# Designing a minibinder against a cellobiose-specific EIIA component

The target, the cellobiose-specific EIIA component of a Lactiplantibacillus PTS system (possibly one domain of it): MGLFSFGKKVKLYAPVDGTLIDLATVAAGQTGFAVTPERHHIFSPVTGTVSALIPEQNAIELAAGKLTVRLRMGVNTSATPATYVHEGDQVTPETPLAFVDQEQAAENGEDMTVLVVVDKGGQPAEKISLSTSGQVSHDQEVATVVAK

The starting design, a 76-residue minibinder: DEDDVRVRVEPRRRGNRYELRLYLNAKGARRDRYRIYRELFRELEEIYEESGMDRETFVRLSRRAFRELRRILRRR

A model of the two together, with the target as the first chain:
């Protein structure tokens, strides 16, 4: 590959300040990572384009090359995120996507784990390489995925 | 603090509406953009928790604050 490469690695970033955990802990059979959030704002985990807003699932889908990155804000929660973006928006890891009132969620005993799920062609992406563990900050690179 | 690039946000009530006033010390801001955005959103979250502002108003003002800060930091 020269200076321009098709299907190169896609970098993924922590979407929220918190604790990085294994996605298998909360979502078996999917490729990606998860963060137990310590802050209200959720940022883009990738440089890409907002391809869908799915409010009934507390989810935002992002297109990054051939990858679909689904950001899910909470597992089995009644919290309703307030969205900062619209379909078609270009985003980077600096871009806020949503606000989730984490204090209200904690009072309700809800699991507000933020999931970053990576698909290609409607299937889980085949391989993810994590570059860190433990405490993370938004806009911190935490993983790469080969987009083949 | 005059030593570092800082963002401060002050909520202001004008009649029945809220406004946010941003104070930006932009020296060195391009080299440490991630810290600046982190400080912005930390300040905004404290305002939400302390002010009693409704969520829709807060998100509208926060989105505006982010857009303005991004314009300043990227186009200079």
């Amino acid at each position: 590959m020269g200076l321009f490469s098709f299907g190169k690695k896609v970098k993924l970033y922590a979407p929220v300040d918190g604790t990085l955990i294994d996605l298998a802990t909360v979502a078996a059979g999917q490729t990606g990572f998860a963060v137990t959030p310590e802050r209200h704002h959720i940022f883009s985990p990738v440089t890409g384009t907002v391809s869908a807003l799915i409010p009934e699932q507390n989810a935002i889908e992002l297109a990054a090359g051939k990858l679909t990155v689904r950001l899910r804000m909470g597992v089995n929660t009644s919290a309703t995120p307030a969205t900062y973006v619209h379909e078609g928006d270009q985003v980077t890891p600096e871009t806020p996507l949503a606000f989730v009132d984490q204090e209200q969620a904690a009072e309700n005993g809800e699991d507000m784990t933020v999931l970053v799920v990576v698909d290609k062609g409607g299937q889980p992406a085949e391989k993810i390489s994590l570059s860190t563990s433990g405490q993370v900050s938004h806009d911190q690179e935490v993983a790469t995925v080969v987009a083949k | 603090d005059e030593d570092d690039v800082r963002v401060r946000v002050e909520p202001r009530r004008r009649g029945n509406r809220y406004e946010l006033r941003l104070y930006l010390n932009a020296k060195g801001a391009r080299r440490d953009r991630y810290r600046i955005y982190r400080e912005l959103f930390r300040e905004l979250e404290e305002i939400y928790e302390e002010s009693g502002m409704d969520r829709e108003t807060f998100v509208r003002l926060s989105r505006r604050a982010f857009r303005e800060l991004r314009r300043i930091l990227r186009r200079r």

The site combines strand residues H41, F43 and F99 with loops carrying D17, R39, H40, A82, Y84, E94, P96, D101 and H138. Two binder helices lie across it.

Every structure and binding outcome here is computed, not measured. Each candidate makes replacements in the binder and is compared with the template, the best design so far.

## Helix 1 and the target's aromatic residues

Is Y to A at position 48 predicted to gain or lose affinity?

Result: It loses predicted affinity. In the template, Y48 packs against target F99 and hydrogen-bonds to target D101. Alanine has neither ring nor hydroxyl, which probably explains why the candidate finds no reliable pose.

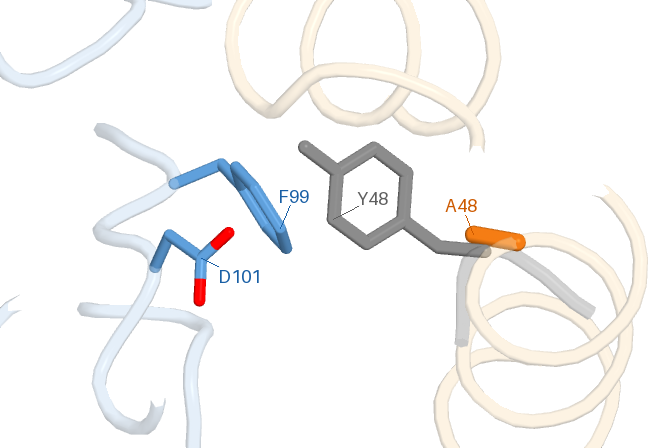
Y to A at position 48, overlaid on the template's pose near target F99 and D101, with the old side chain gray, the new one orange and target residues blue. Here and below, any dashes link polar atoms that lie close in one sampled model; some don't hold up in repeat predictions, and the text doesn't count them.

Do R to L at position 38 and F to Y at position 41 help or harm modelled binding?

Result: They harm it, leaving the pose uncertain. R38 only grazes target H138, while F41 rests on target H41, F43 and P96. A hydroxyl may fit that patch poorly, but losing the arginine could equally be responsible.

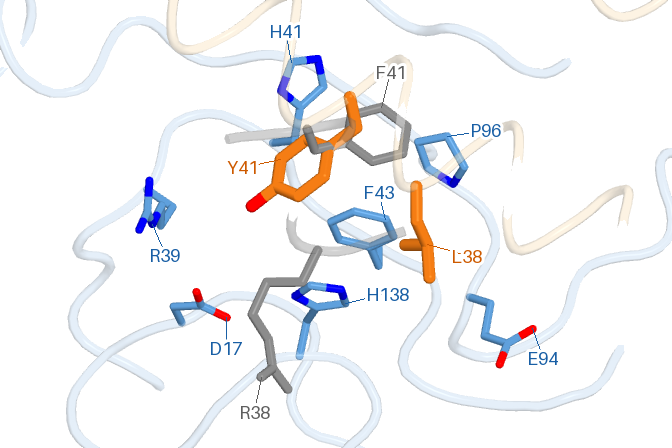
R to L at position 38 and F to Y at position 41, with target H41, F43, P96 and H138.

What affinity change is expected from E to D at position 49?

Result: An increase, and this becomes the template. Both acids hydrogen-bond to target H40 and sit near the like-charged target E103, so these contacts do not explain the gain. Elsewhere, Y48 gains packing on target D101, and V59 on target F99.

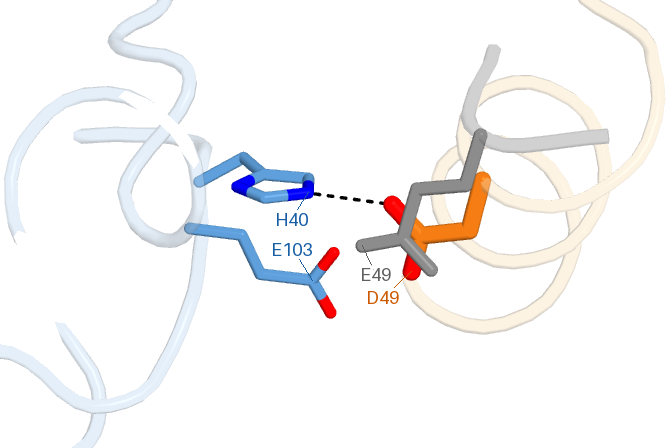
E to D at position 49, with target H40 and E103.

With Y to L at position 37 and F to M at position 41, does predicted affinity rise or fall?

Result: It rises, and both replacements are carried forward. L37 keeps the tyrosine's packing on target E94. Flexible M41 holds target H41 and F43, trading P96 for R39 and H138, while binder S62 gains hydrogen bonds to target H41 and Y84. Neither replacement can be credited alone.

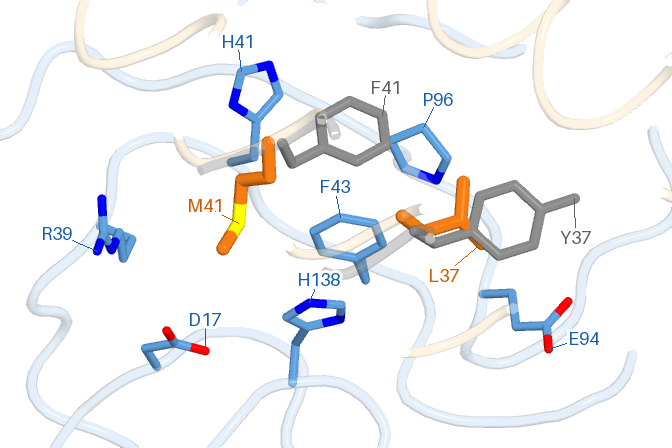
Y to L at position 37 and F to M at position 41, with target R39, H41, F43, E94 and H138.

## Contacts along both helices

Are V to L at position 59 and R to Y at position 63 predicted to help or harm binding?

Result: They harm it greatly, and no dependable pose emerges. On helix 2, V59 nestles among target A82, Y84 and F99, and R63 lies against that same tyrosine. A longer branch and a rigid ring may crowd this surface.

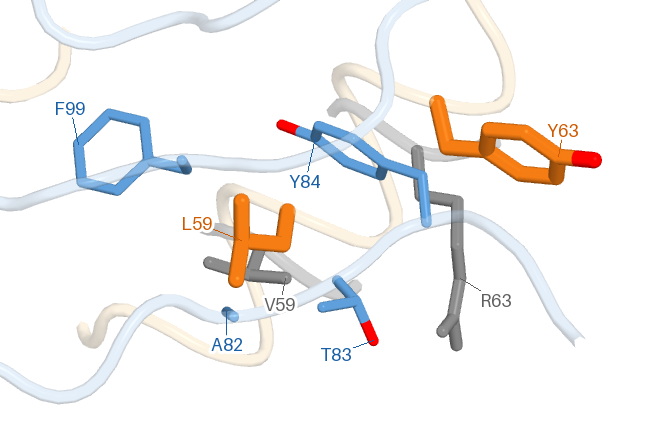
V to L at position 59 and R to Y at position 63, with target A82, Y84 and F99.

What is the expected affinity change for E to G at position 45 with R to L at position 55?

Result: A large decrease, with the binder's placement unresolved. E45 forms a salt bridge with target R39 and hydrogen bonds with target H40 and H41, while R55 bonds to the backbone of target T80. Neither new side chain can make such bonds, and glycine may also loosen helix 1.

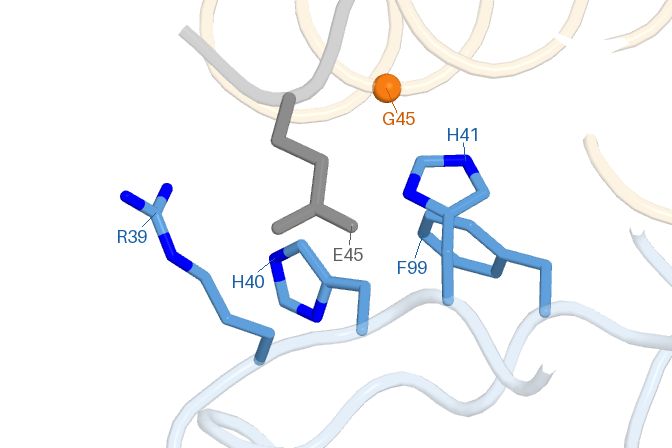
E to G at position 45, with target R39, H40 and H41.

Does the candidate with F to M at position 66 and R to E at position 70 gain or lose computed affinity?

Result: It loses heavily and has no trustworthy pose. F66 covers target H41, F43, Y84 and P96, and R70 hydrogen-bonds to target T95. Losing the broad ring could be costly, as could adding an acid near target E94.

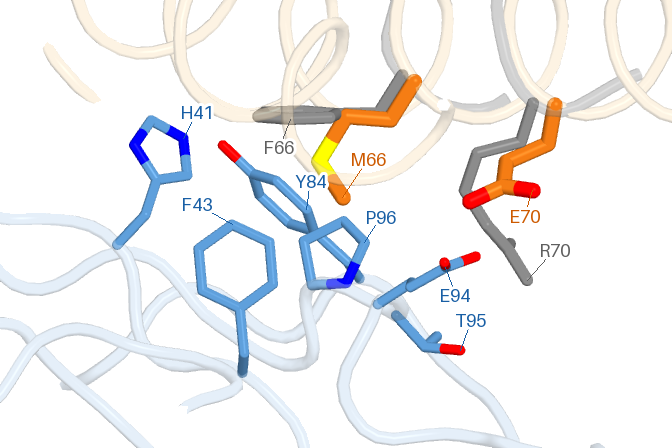
F to M at position 66 and R to E at position 70, overlaid on the template's pose near target F43, Y84, T95 and P96.

## Around target R39, H41 and F99

Does E to D at position 45 help or harm predicted binding?

Result: It harms it badly. The shorter acid keeps its hydrogen bonds to target H40 and H41 but loses the salt bridge to target R39. Binder R38 also loses its salt bridge to target D17. In this template, aspartate seems unable to support the same charge pairing.

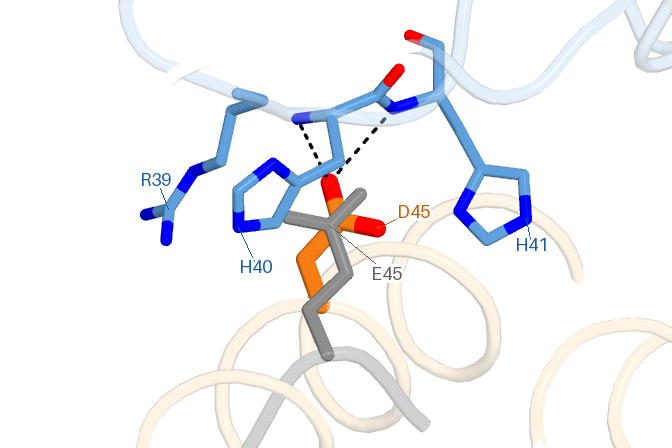
E to D at position 45, with target R39, H40 and H41.

How is affinity expected to change with R to P at position 42?

Result: It drops sharply, and the pose becomes uncertain. Proline removes a positive charge from beside target R39, but it also lacks the backbone hydrogen needed mid-helix and probably distorts helix 1.

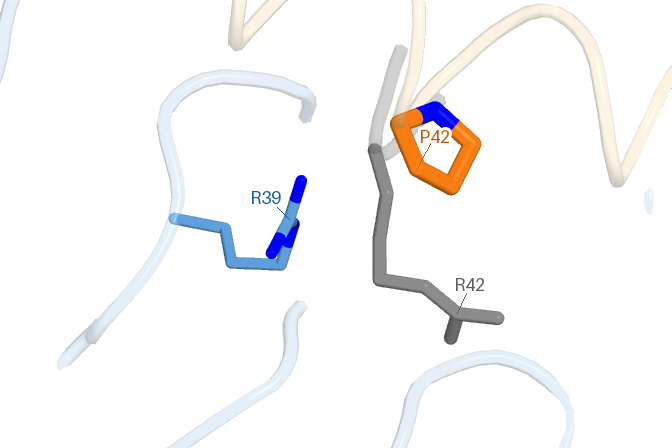
R to P at position 42, with target R39.

Do R to D at position 42 and R to P at position 55 bring a predicted gain or loss?

Result: A gain, and both enter the template. D42 turns repulsion from target R39 into a salt bridge. P55 gives up the bond to target T80 and packs on target F99. It sits at the start of helix 2, where proline is usually comfortable. Either change may contribute.

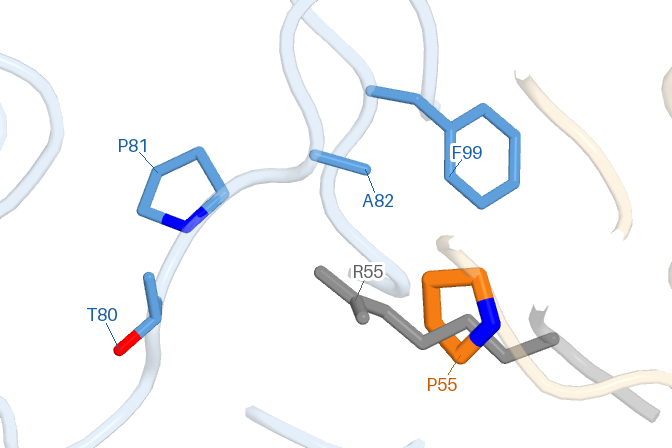
R to P at position 55, with target T80, P81, A82 and F99.

Is F to M at position 58 modelled as helpful or harmful to binding?

Result: Neither, really, so the template stands. Methionine loses the ring's contact with target H41 but still packs on target F99, suggesting that a nonaromatic hydrophobic side chain suffices.

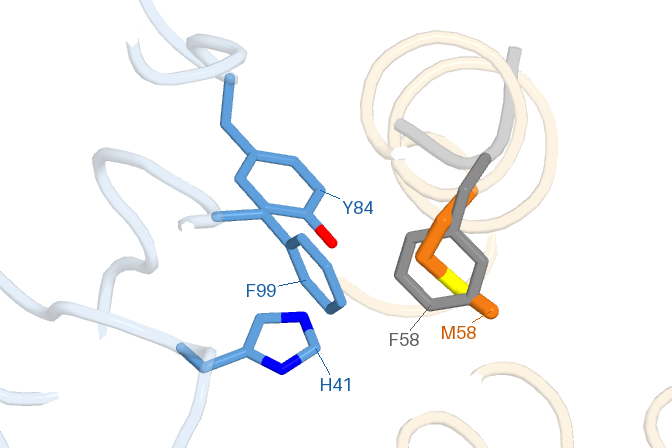
F to M at position 58, with target H41, Y84 and F99.

What affinity change is expected from R to H at position 38 with E to N at position 45?

Result: A large decrease. Binder H38 still touches target H138 but loses arginine's hydrogen bond to it and the salt bridge to target D17. Neutral N45 keeps a hydrogen bond to target H41 but cannot form a salt bridge with target R39. Losing both charge pairs is a plausible cause.

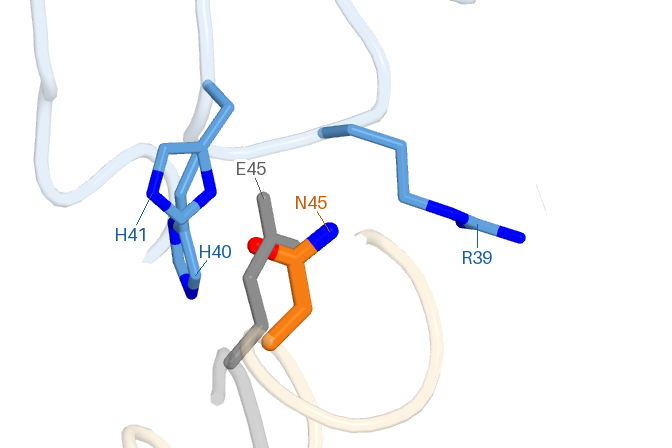
E to N at position 45, with target R39, H40 and H41.

With E to T at position 19 and M to F at position 41, is predicted affinity gained or lost?

Result: Neither, and the template is unchanged. Position 19, on a binder strand, makes no lasting target contact with either residue. F41 keeps target H41 and F43 and swaps H138 for P96, so this patch appears to accept either hydrophobic side chain.

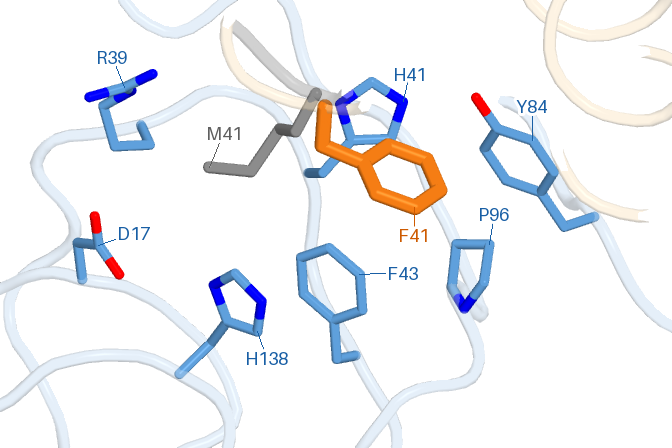
M to F at position 41, with target H41, F43, P96 and H138.

## The loops flanking the target's strands

Do V to Y at position 59 and R to Q at position 70 help or harm computed binding?

Result: They harm it severely. Y59 bonds to the backbone of target T83 but leaves target F99, and Q70 loses the hydrogen bond to target T95. The binder shifts, breaking the salt bridge from its R33 to target E94. Tyrosine may be too bulky here.

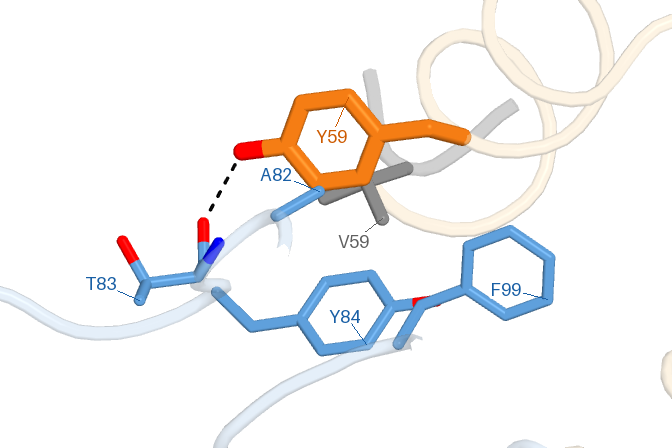
V to Y at position 59, with target A82, T83, Y84 and F99.

What is the expected affinity change for E to D at position 45 with I to A at position 47?

Result: An increase, and both are kept. D45 gives up the bonds to target H40 and H41 but, unlike the earlier aspartate, retains the salt bridge to target R39. Binder L44 now packs on target H41. Position 47 has no steady target contact before or after. The reversal may reflect A47, the template's newer D42 and P55, or a combination.

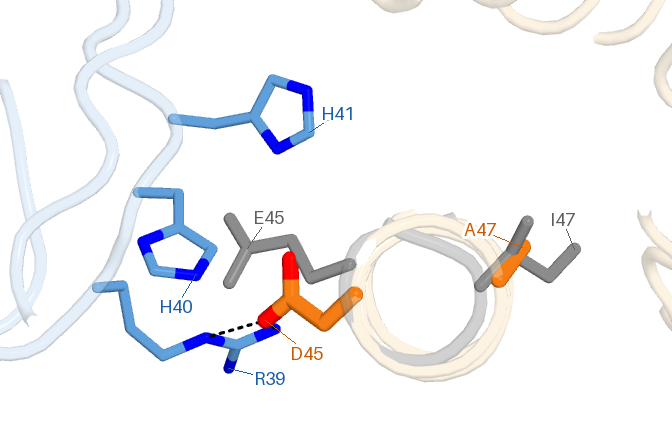
E to D at position 45 and I to A at position 47, with target R39, H40 and H41.

Are E to M at position 56 and V to T at position 59 predicted to raise or lower affinity?

Result: They lower it substantially. M56 packs on target A82 as glutamate does. T59 keeps target A82 and Y84 but loses F99. Threonine is about valine's size, so its polarity is a suspect, although the pair leaves the cause open.

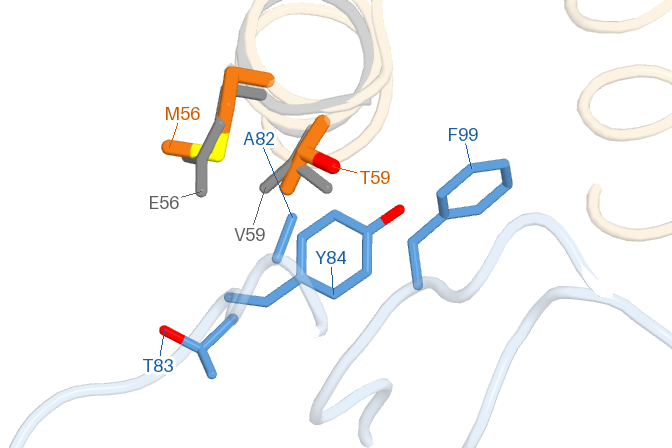
E to M at position 56 and V to T at position 59, with target A82, Y84 and F99.

Do R to Q at position 38 and L to I at position 44 help or harm predicted binding?

Result: They harm it greatly. Q38 only brushes the target, losing the salt bridge to its D17 and the hydrogen bond to its H138. I44, branched nearer the backbone, scarcely reaches target H41. Both losses may matter.

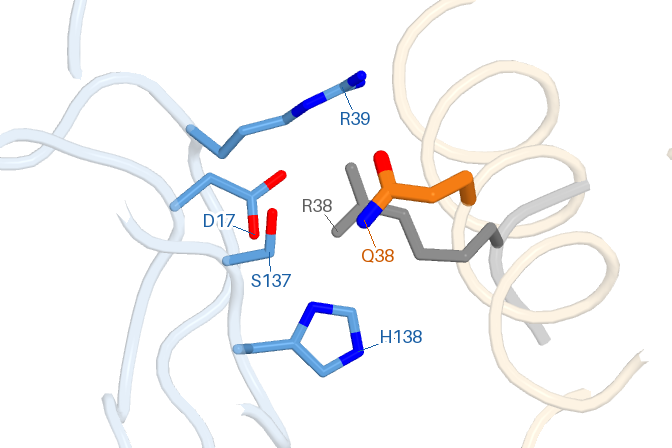
R to Q at position 38, with target D17, R39, S137 and H138.

## The whole interface

The best design carries L37, M41, D42, D45, A47, D49 and P55. It has a confidently modelled interface and is predicted to bind far better than the start.

Its sequence: DEDDVRVRVEPRRRGNRYELRLYLNAKGARRDRYRILRELMDELDEAYDESGMDPETFVRLSRRAFRELRRILRRR

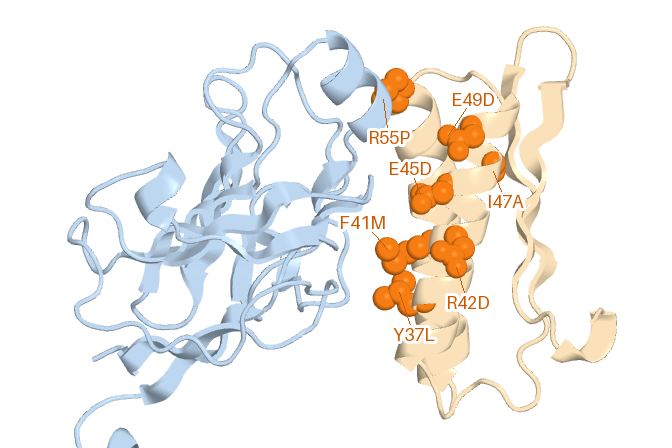
The final complex, with the target pale blue, the binder pale orange and side chains that differ from the start as orange spheres.

## What this target wants from a binder

The predictions favor a hydrophobic center: M or F at binder position 41 and F66 over target F43, L44 against target H41, and Y48, P55, V59 and F or M at 58 around target F99. Y48 also supplies a hydrogen bond to target D101, and D is preferred to E at neighboring position 49.

Around this center, they favor complementary charges: acids at 42 and 45 facing target R39, R38 facing target D17, and R33 facing target E94. The better acid at 45 depends on the surrounding sequence.

They disfavor proline within helix 1 and alanine at 48. Candidates that enlarge V59 or make it polar, replace R38, or remove the charge at 45 all have weaker predicted binding, though each also carries a second replacement.